# Reshaping a minibinder for a head decoration protein

The starting design is a helical minibinder of 63 residues that lays its first and third helices across strands and neighboring loops of its target, a head decoration protein from Paenibacillaceae.

Target: MGTISTQFASSDDRTFFGGTEVTPLTTSVKLASGQGVLYKGALLGKVTESGDYKLVDGTAEDGSEVALFVLATPEVDTSTTDLVAVAYKTGIFNRDALYVAEGDAVDKHADELREVNIHYKTDY

Starting design: SNPYEMEQLIELLAKIQKIFEEAKATGDQDLIDEIKRLLKENPEILGEAVPYFEELIAKIEAQ

Computed backbone of the complex, before any changes:
Amino acid sequence: MGTISTQFASSDDRTFFGGTEVTPLTTSVKLASGQGVLYKGALLGKVTESGDYKLVDGTAEDGSEVALFVLATPEVDTSTTDLVAVAYKTGIFNRDALYVAEGDAVDKHADELREVNIHYKTDY
Amino acid sequence: SNPYEMEQLIELLAKIQKIFEEAKATGDQDLIDEIKRLLKENPEILGEAVPYFEELIAKIEAQ
């Protein structure tokens, strides 16, 4: 990706989605502060008490252990305040573009994502 | 969703977020008023994001 690629869809956009059979619909989300920098492809789960969204961590006990959305905003710095971002609530993604908290794994969340019409393609 | 509409939303959210962070750090009411103006002027683009920002503003104003 170079400076000229800003005029056209980049190869990264084509590698982010795994298919077009499910339209990638979007929603706005409020991200909880204190998560550092998050990037497009972060799986997001909802903290039950606050309604804020966090990077999915399967060891959490606050509701954010359940994946619901995929962060669409390219980069957000949550370090100091809650902030509003865009997330996909449906679609088919490239598995390699998705991520969760360190120590967790994307494939552990596949069934809950499918229940909300979010799917991903694994290479091979 | 229209890809141009999503890009416009992402850019507007980033703009508002920068103003919000400065307003929170400085207490400058003119910056809060600018956010309120942007929310009022862009309801179709912002959509579901408007109530989130109203909540954030209300927390600052209740301090």

Along binder helix 1, M6, L9, I10 and L13 cover a largely nonpolar surface formed by target T73, P74, V84, A85, V86 and Y88. Binder E48, in a loop, hydrogen bonds to target T27 and the S28 backbone, while helix 3 rests on target S28, V29, K30 and V84.

All structures and effects described here are computational predictions, not measurements. Each mutant is made from and compared with the reference, the best design so far. Edits always name binder residues.

## I10Y/E55W

What happens when helices 1 and 3 each receive a large aromatic residue? Predicted affinity falls sharply. I10 lies against target T73, P74 and V86, and E55 grazes target K30, but the mutant cannot be placed reliably. Crowding is plausible, though neither edit can be blamed individually.

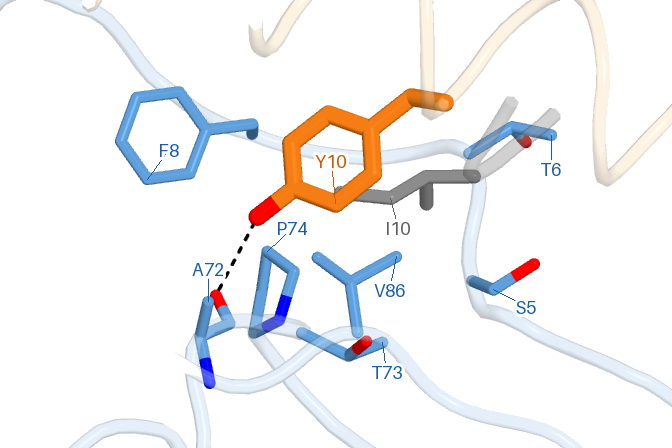
I10Y near target T73, P74 and V86, with the old side chain gray, the new one orange and target residues blue. These views use one predicted model apiece and draw its polar contacts as dashes; the text goes by what most predictions agree on, which may be fewer bonds.

## S1V/L9Y

How does an N-terminal valine fare alongside tyrosine at position 9? The pair is computed to be strongly unfavorable. S1 only brushes target P24, L25 and T26, whereas L9 rests on target V86. The ring may be too bulky there, but with paired edits and no dependable pose, that remains a guess.

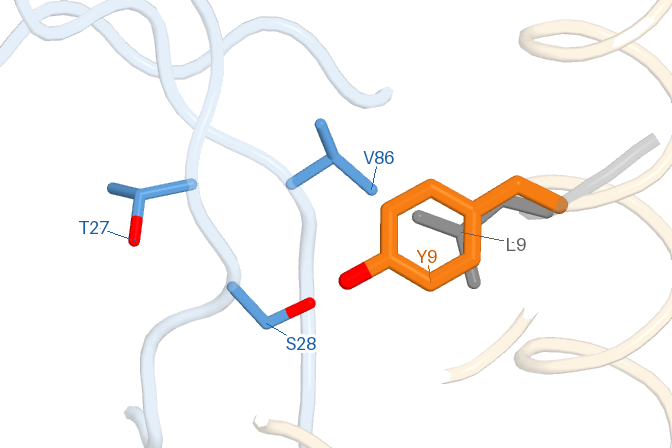
L9Y, overlaid on the reference pose, beside target T27, S28 and V86.

## E21S/E55W

What if two glutamates become serine and tryptophan? Predicted affinity falls steeply. E21 normally meets target T81, and the mutant's placement is uncertain. Sharing E55W with the first mutant makes the tryptophan a suspect, although it is not isolated in either.

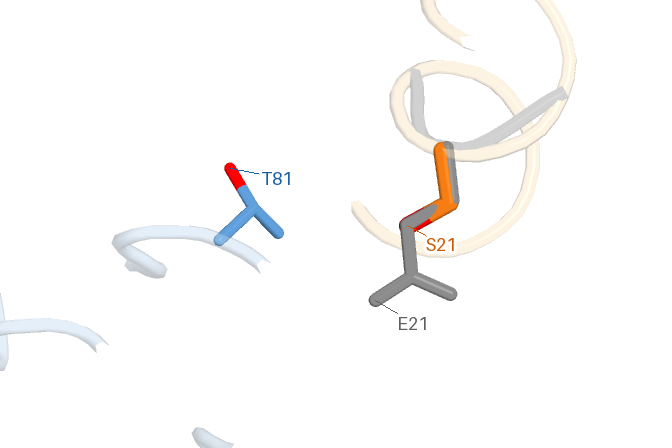
E21S, overlaid on the reference pose, beside target T81.

## A49Y

What does tyrosine do in place of an alanine in helix 3? It is computed to be highly unfavorable. A49 just reaches target S28 and V84, and no convincing complex emerges with Y49. The alanine probably faces a gap too narrow for a ring: light contact need not mean spare room.

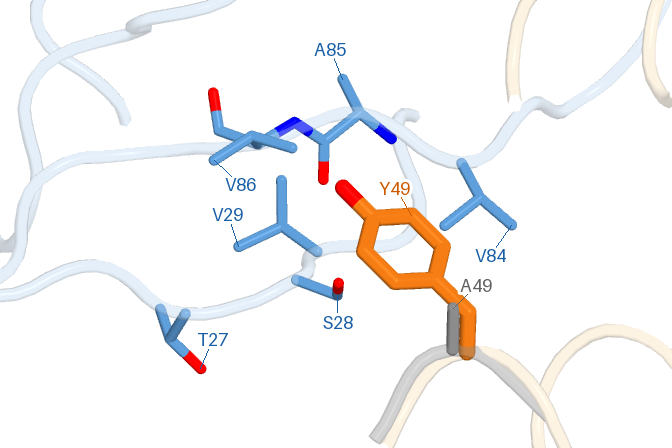
A49Y, overlaid on the reference pose, among target S28, V29 and V84.

## K24Q

How does the design respond when a helix 1 lysine becomes neutral glutamine? Its predicted affinity falls a long way. K24 only skims target T80 and T81, yet the mutant has no trustworthy pose. The contacts do not explain this loss.

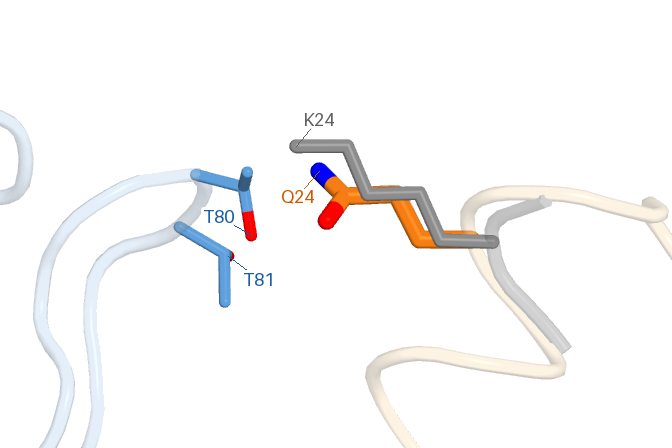
K24Q, overlaid on the reference pose, near target T80 and T81.

## Y52L

What follows from trading a helix 3 tyrosine for leucine? Predicted affinity rises sharply, and this mutant becomes the reference. L52 touches target S28, V29, K30 and V84, just as Y52 does, while binder K59 gains a salt bridge to target D82. Since the partners at position 52 are the same, the gain probably reflects fit. A smaller aliphatic side chain may let the helix settle against the valines and the hydrocarbon stem of the target lysine.

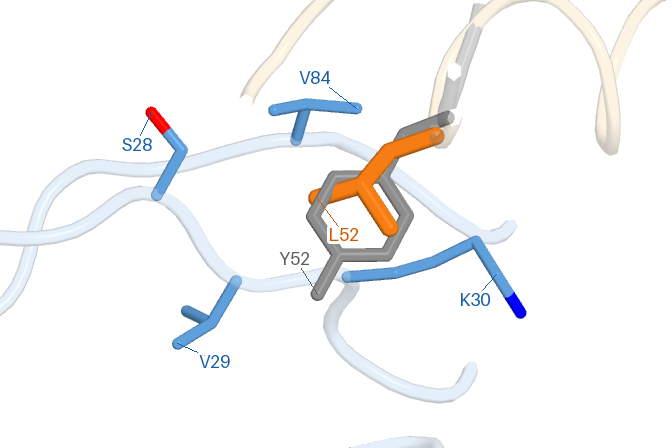
Y52L against target S28, V29, K30 and V84.

## L13S/K59H

What comes of serine at position 13 together with histidine at 59? Predicted affinity is about unchanged, so the reference stays. Neither new residue holds a steady contact, which costs the packing of L13 on target V84 and A85 and the K59 bridge to target D82. However, binder Q17 gains a hydrogen bond to the target V84 backbone, and K59 no longer puts a like charge near target K30. These changes may offset the losses.

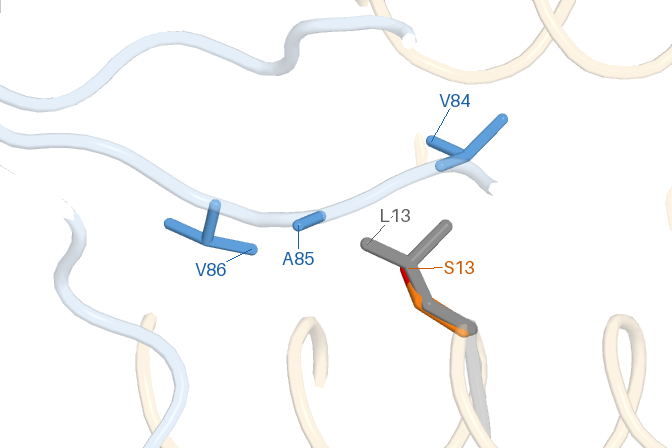
L13S beside target V84, A85 and V86.

## M6Y/L13S

And if that serine is paired with tyrosine at position 6? The combination is computed to be unfavorable. Y6 keeps the methionine's contact with target Y88 but exchanges target V86 for F17, P24 and T26, while S13 hardly reaches the surface. Binder I10 shifts from target T73 and P74 to A72, and binder L56 leaves target K30. This rearrangement seems to outweigh new hydrogen bonds from binder Q17 and K24, though it cannot be assigned to either edit alone.

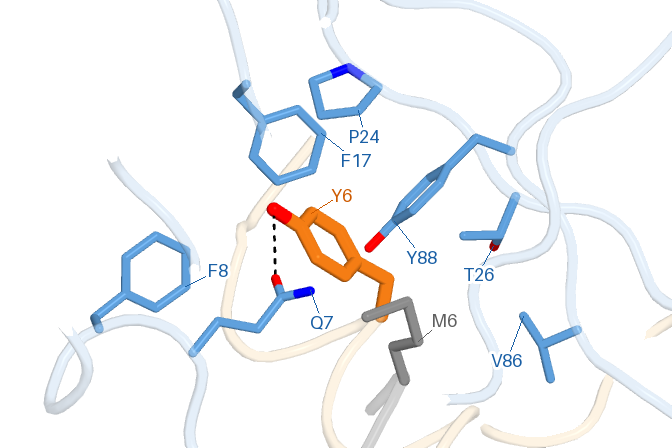
M6Y among target F17, P24, T26, V86 and Y88.

## Q17N

What is the effect of shortening a helix 1 amide side chain by one carbon? Predicted affinity rises, and Q17N joins Y52L in the reference. N17 keeps the glutamine's contact with target L83 and adds a hydrogen bond to the target V84 backbone. Binder E21 also gains one to target T80. Glutamine makes that backbone bond in the L13S mutants, but asparagine appears to have the geometry to make it with L13 still in place.

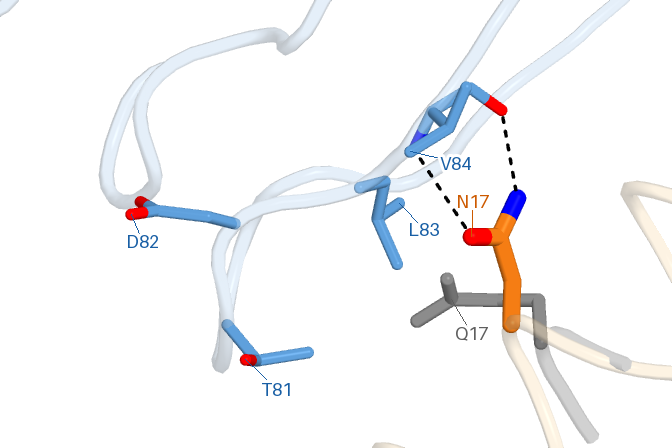
Q17N beside target L83 and V84.

## L13K/F53E

How do opposite charges fare in place of two hydrophobic residues? They are computed to be very unfavorable. L13 and F53 both lie on target V84 in the reference, and the mutant finds no reliable position. A likely reason is the cost of stripping water from charged groups beside a nonpolar side chain.

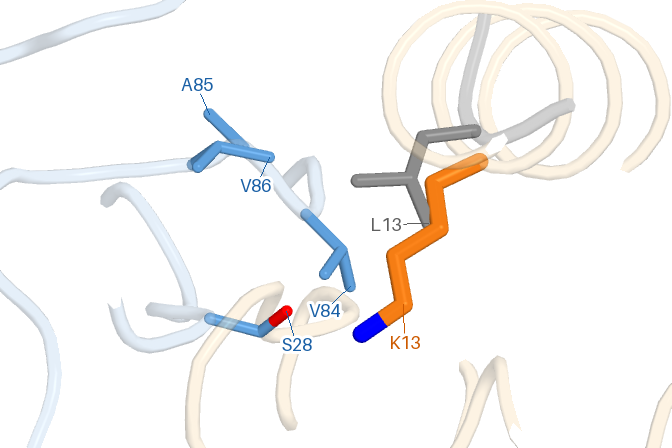
L13K, overlaid on the reference pose, near target V84, A85 and V86.

## F53K

What about a lone positive charge at position 53? Predicted affinity again falls steeply. The phenylalanine's contact with target V84 gives way to an uncertain pose. Here the edit is isolated, suggesting that charge at this helix 3 site disturbs either the interface or the binder's own packing.

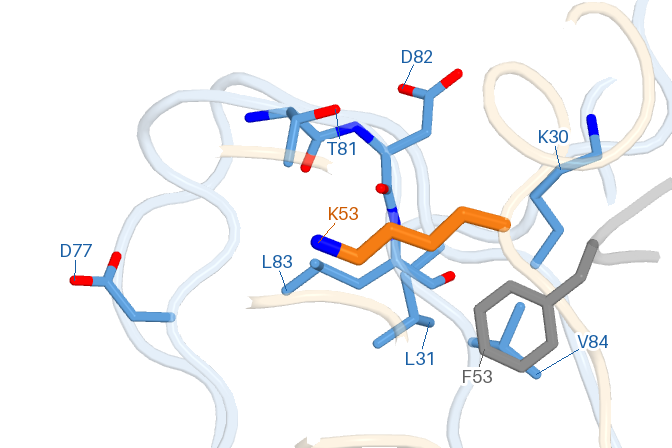
F53K, overlaid on the reference pose, near target D82, L83 and V84.

## F53A

Suppose the same phenylalanine becomes alanine? Predicted affinity holds roughly level, and the reference keeps F53. A53 scarcely reaches target V84, and nearby contacts shuffle: binder L56 gains target L83, while binder K24 replaces F20 and E21 against target T81. The ring thus seems dispensable, which implies that F53K suffers from what lysine brings.

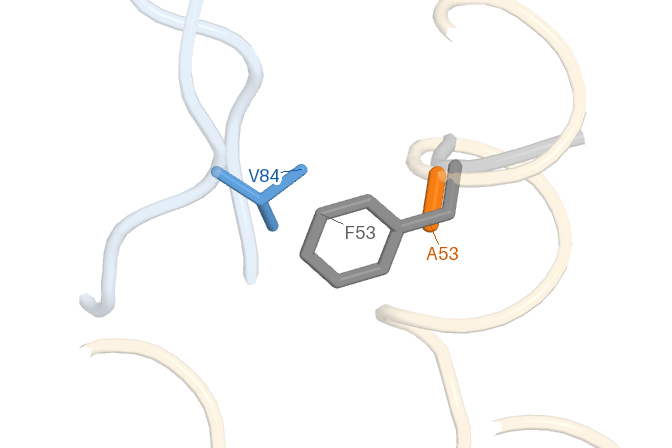
F53A beside target V84.

## N17L

What changes when leucine replaces the similarly sized asparagine? Predicted affinity falls heavily. L17 still lies against target L83, but its side chain cannot hydrogen bond to the target V84 backbone. Binder E21 also loses target T80 and T81. Together with Q17N, this points to the backbone bond as the main value of N17.

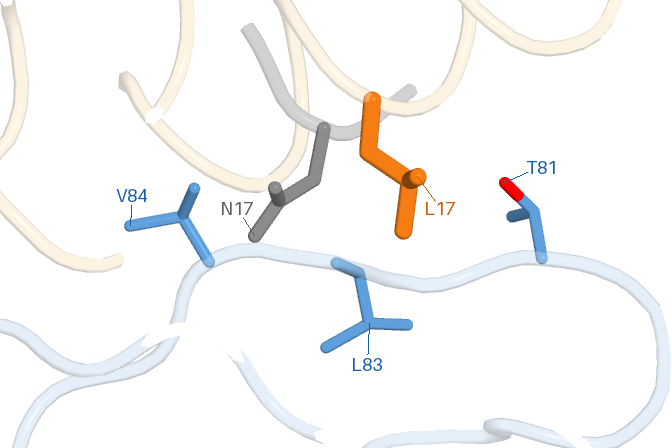
N17L near target T81, L83 and V84.

## E21I

How does isoleucine compare with glutamate one helical turn farther along? The edit is computed to be about neutral and is not kept. I21 gives up the hydrogen bond to target T80 and the contact with target T81, leaning on target L83 instead, while binder K24 takes up T81. Polar and nonpolar contacts appear to trade evenly here.

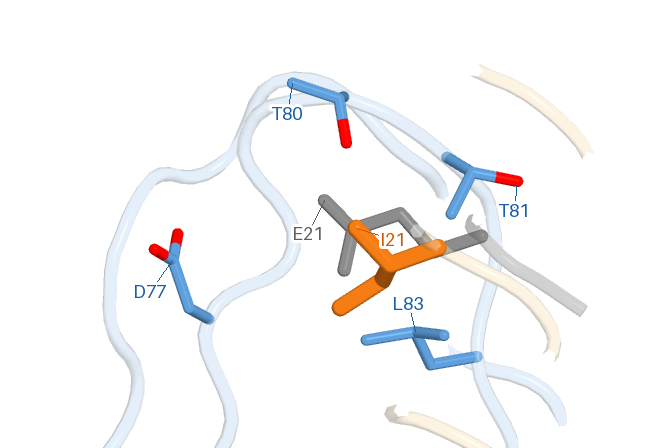
E21I near target T80, T81 and L83.

## L13W

What does tryptophan do at position 13, midway along helix 1? It is computed to be strongly unfavorable. W13 retains target V84 and A85, adds S28 and V86, and even hydrogen bonds to the V84 backbone. Yet binder M6 loses target Y88, and binder I10 loses target T73 and V86. The ring may act as a wedge, gaining local contacts while lifting the start of the helix.

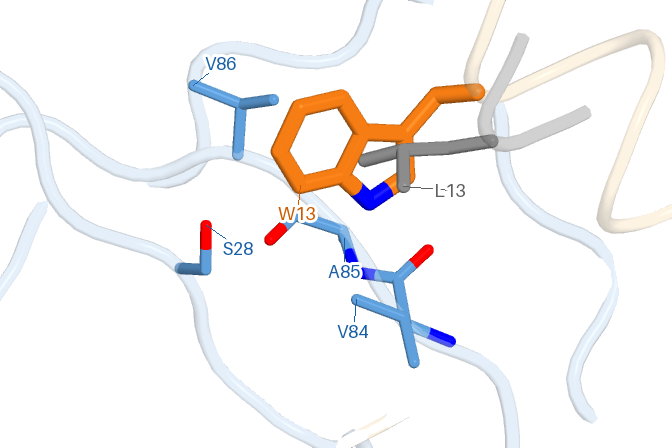
L13W among target S28, V84, A85 and V86.

## I10M

What if branched isoleucine gives way to flexible methionine? There is little change in predicted affinity, so I10 stays. M10 preserves the contacts with target T73, P74 and V86 and extends to A72. This site seems to accept either nonpolar shape without rewarding the extra reach.

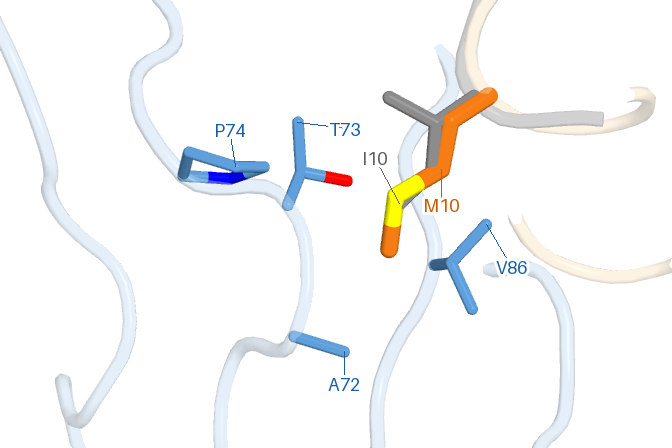
I10M beside target A72, T73, P74 and V86.

## F20V/L56I

How do valine in helix 1 and isoleucine in helix 3 fare together? Predicted affinity rises, and both enter the reference. Position 20 moves from target T81 to L83, and I56 adds target L83 to the leucine's contacts with K30 and D82. Binder K24 gains target T81 and binder E55 gains target K30, while binder E21 loses target T80 and T81. Enclosing L83 from both helices plausibly explains the gain, but the credit belongs to the pair.

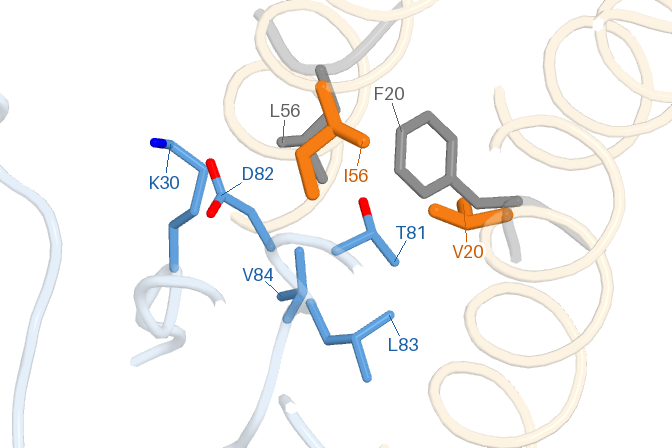
F20V/L56I around target K30, T81, D82 and L83.

## L9V

What results from shortening leucine to valine at position 9? Predicted affinity barely moves, and the reference retains L9. V9 only grazes target V86, on which the leucine rests. That contact seems to contribute little, perhaps because neighboring binder residues also cover V86.

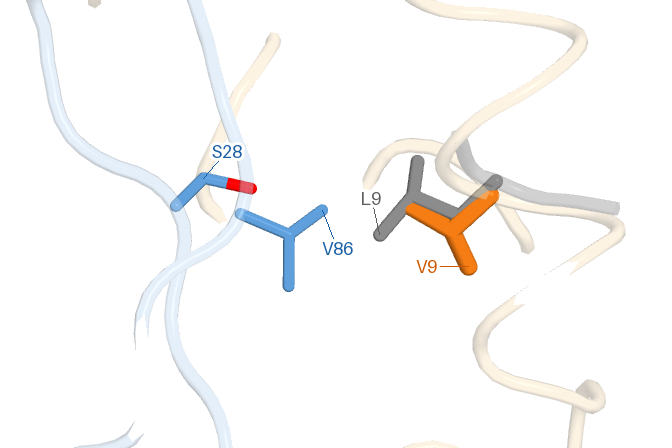
L9V near target S28 and V86.

## What this target wants from a binder

The best design overall carries Q17N/F20V/Y52L/L56I. Its predicted affinity is far above that of the start, and its interface is modelled with confidence.

Final design: SNPYEMEQLIELLAKINKIVEEAKATGDQDLIDEIKRLLKENPEILGEAVPLFEEIIAKIEAQ

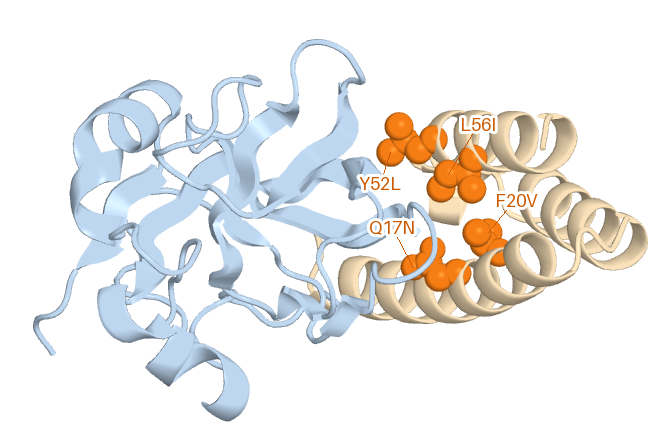
The final complex, with the target pale blue, the binder pale orange and side chains that differ from the start as orange spheres.

The predictions favor moderately sized nonpolar side chains along the target strand from L83 to V86. Binder M6, L9, I10 and L13 cover the stretch around target V86, while binder V20 and I56 flank target L83. At binder position 52, which spans target S28 to K30 and V84, leucine is strongly preferred to tyrosine.

The best-supported polar feature is asparagine at binder position 17, bonded to the target V84 backbone. The favored design also has hydrogen bonds from binder E48 to target T27 and S28, and salt bridges from binder E55 and K59 to target K30 and D82, respectively, though no mutant isolates their value. Lysine is favored over glutamine at binder position 24, for unclear reasons.

The predictions tolerate L9V, I10M, E21I and F53A individually. They argue against large rings at binder positions 13 and 49, lysine at 53 and leucine at 17. Aromatics at 6, 9, 10 and 55 are suspect too, though only from paired edits. Overall, they favor compact packing around a well-placed backbone hydrogen bond over added bulk.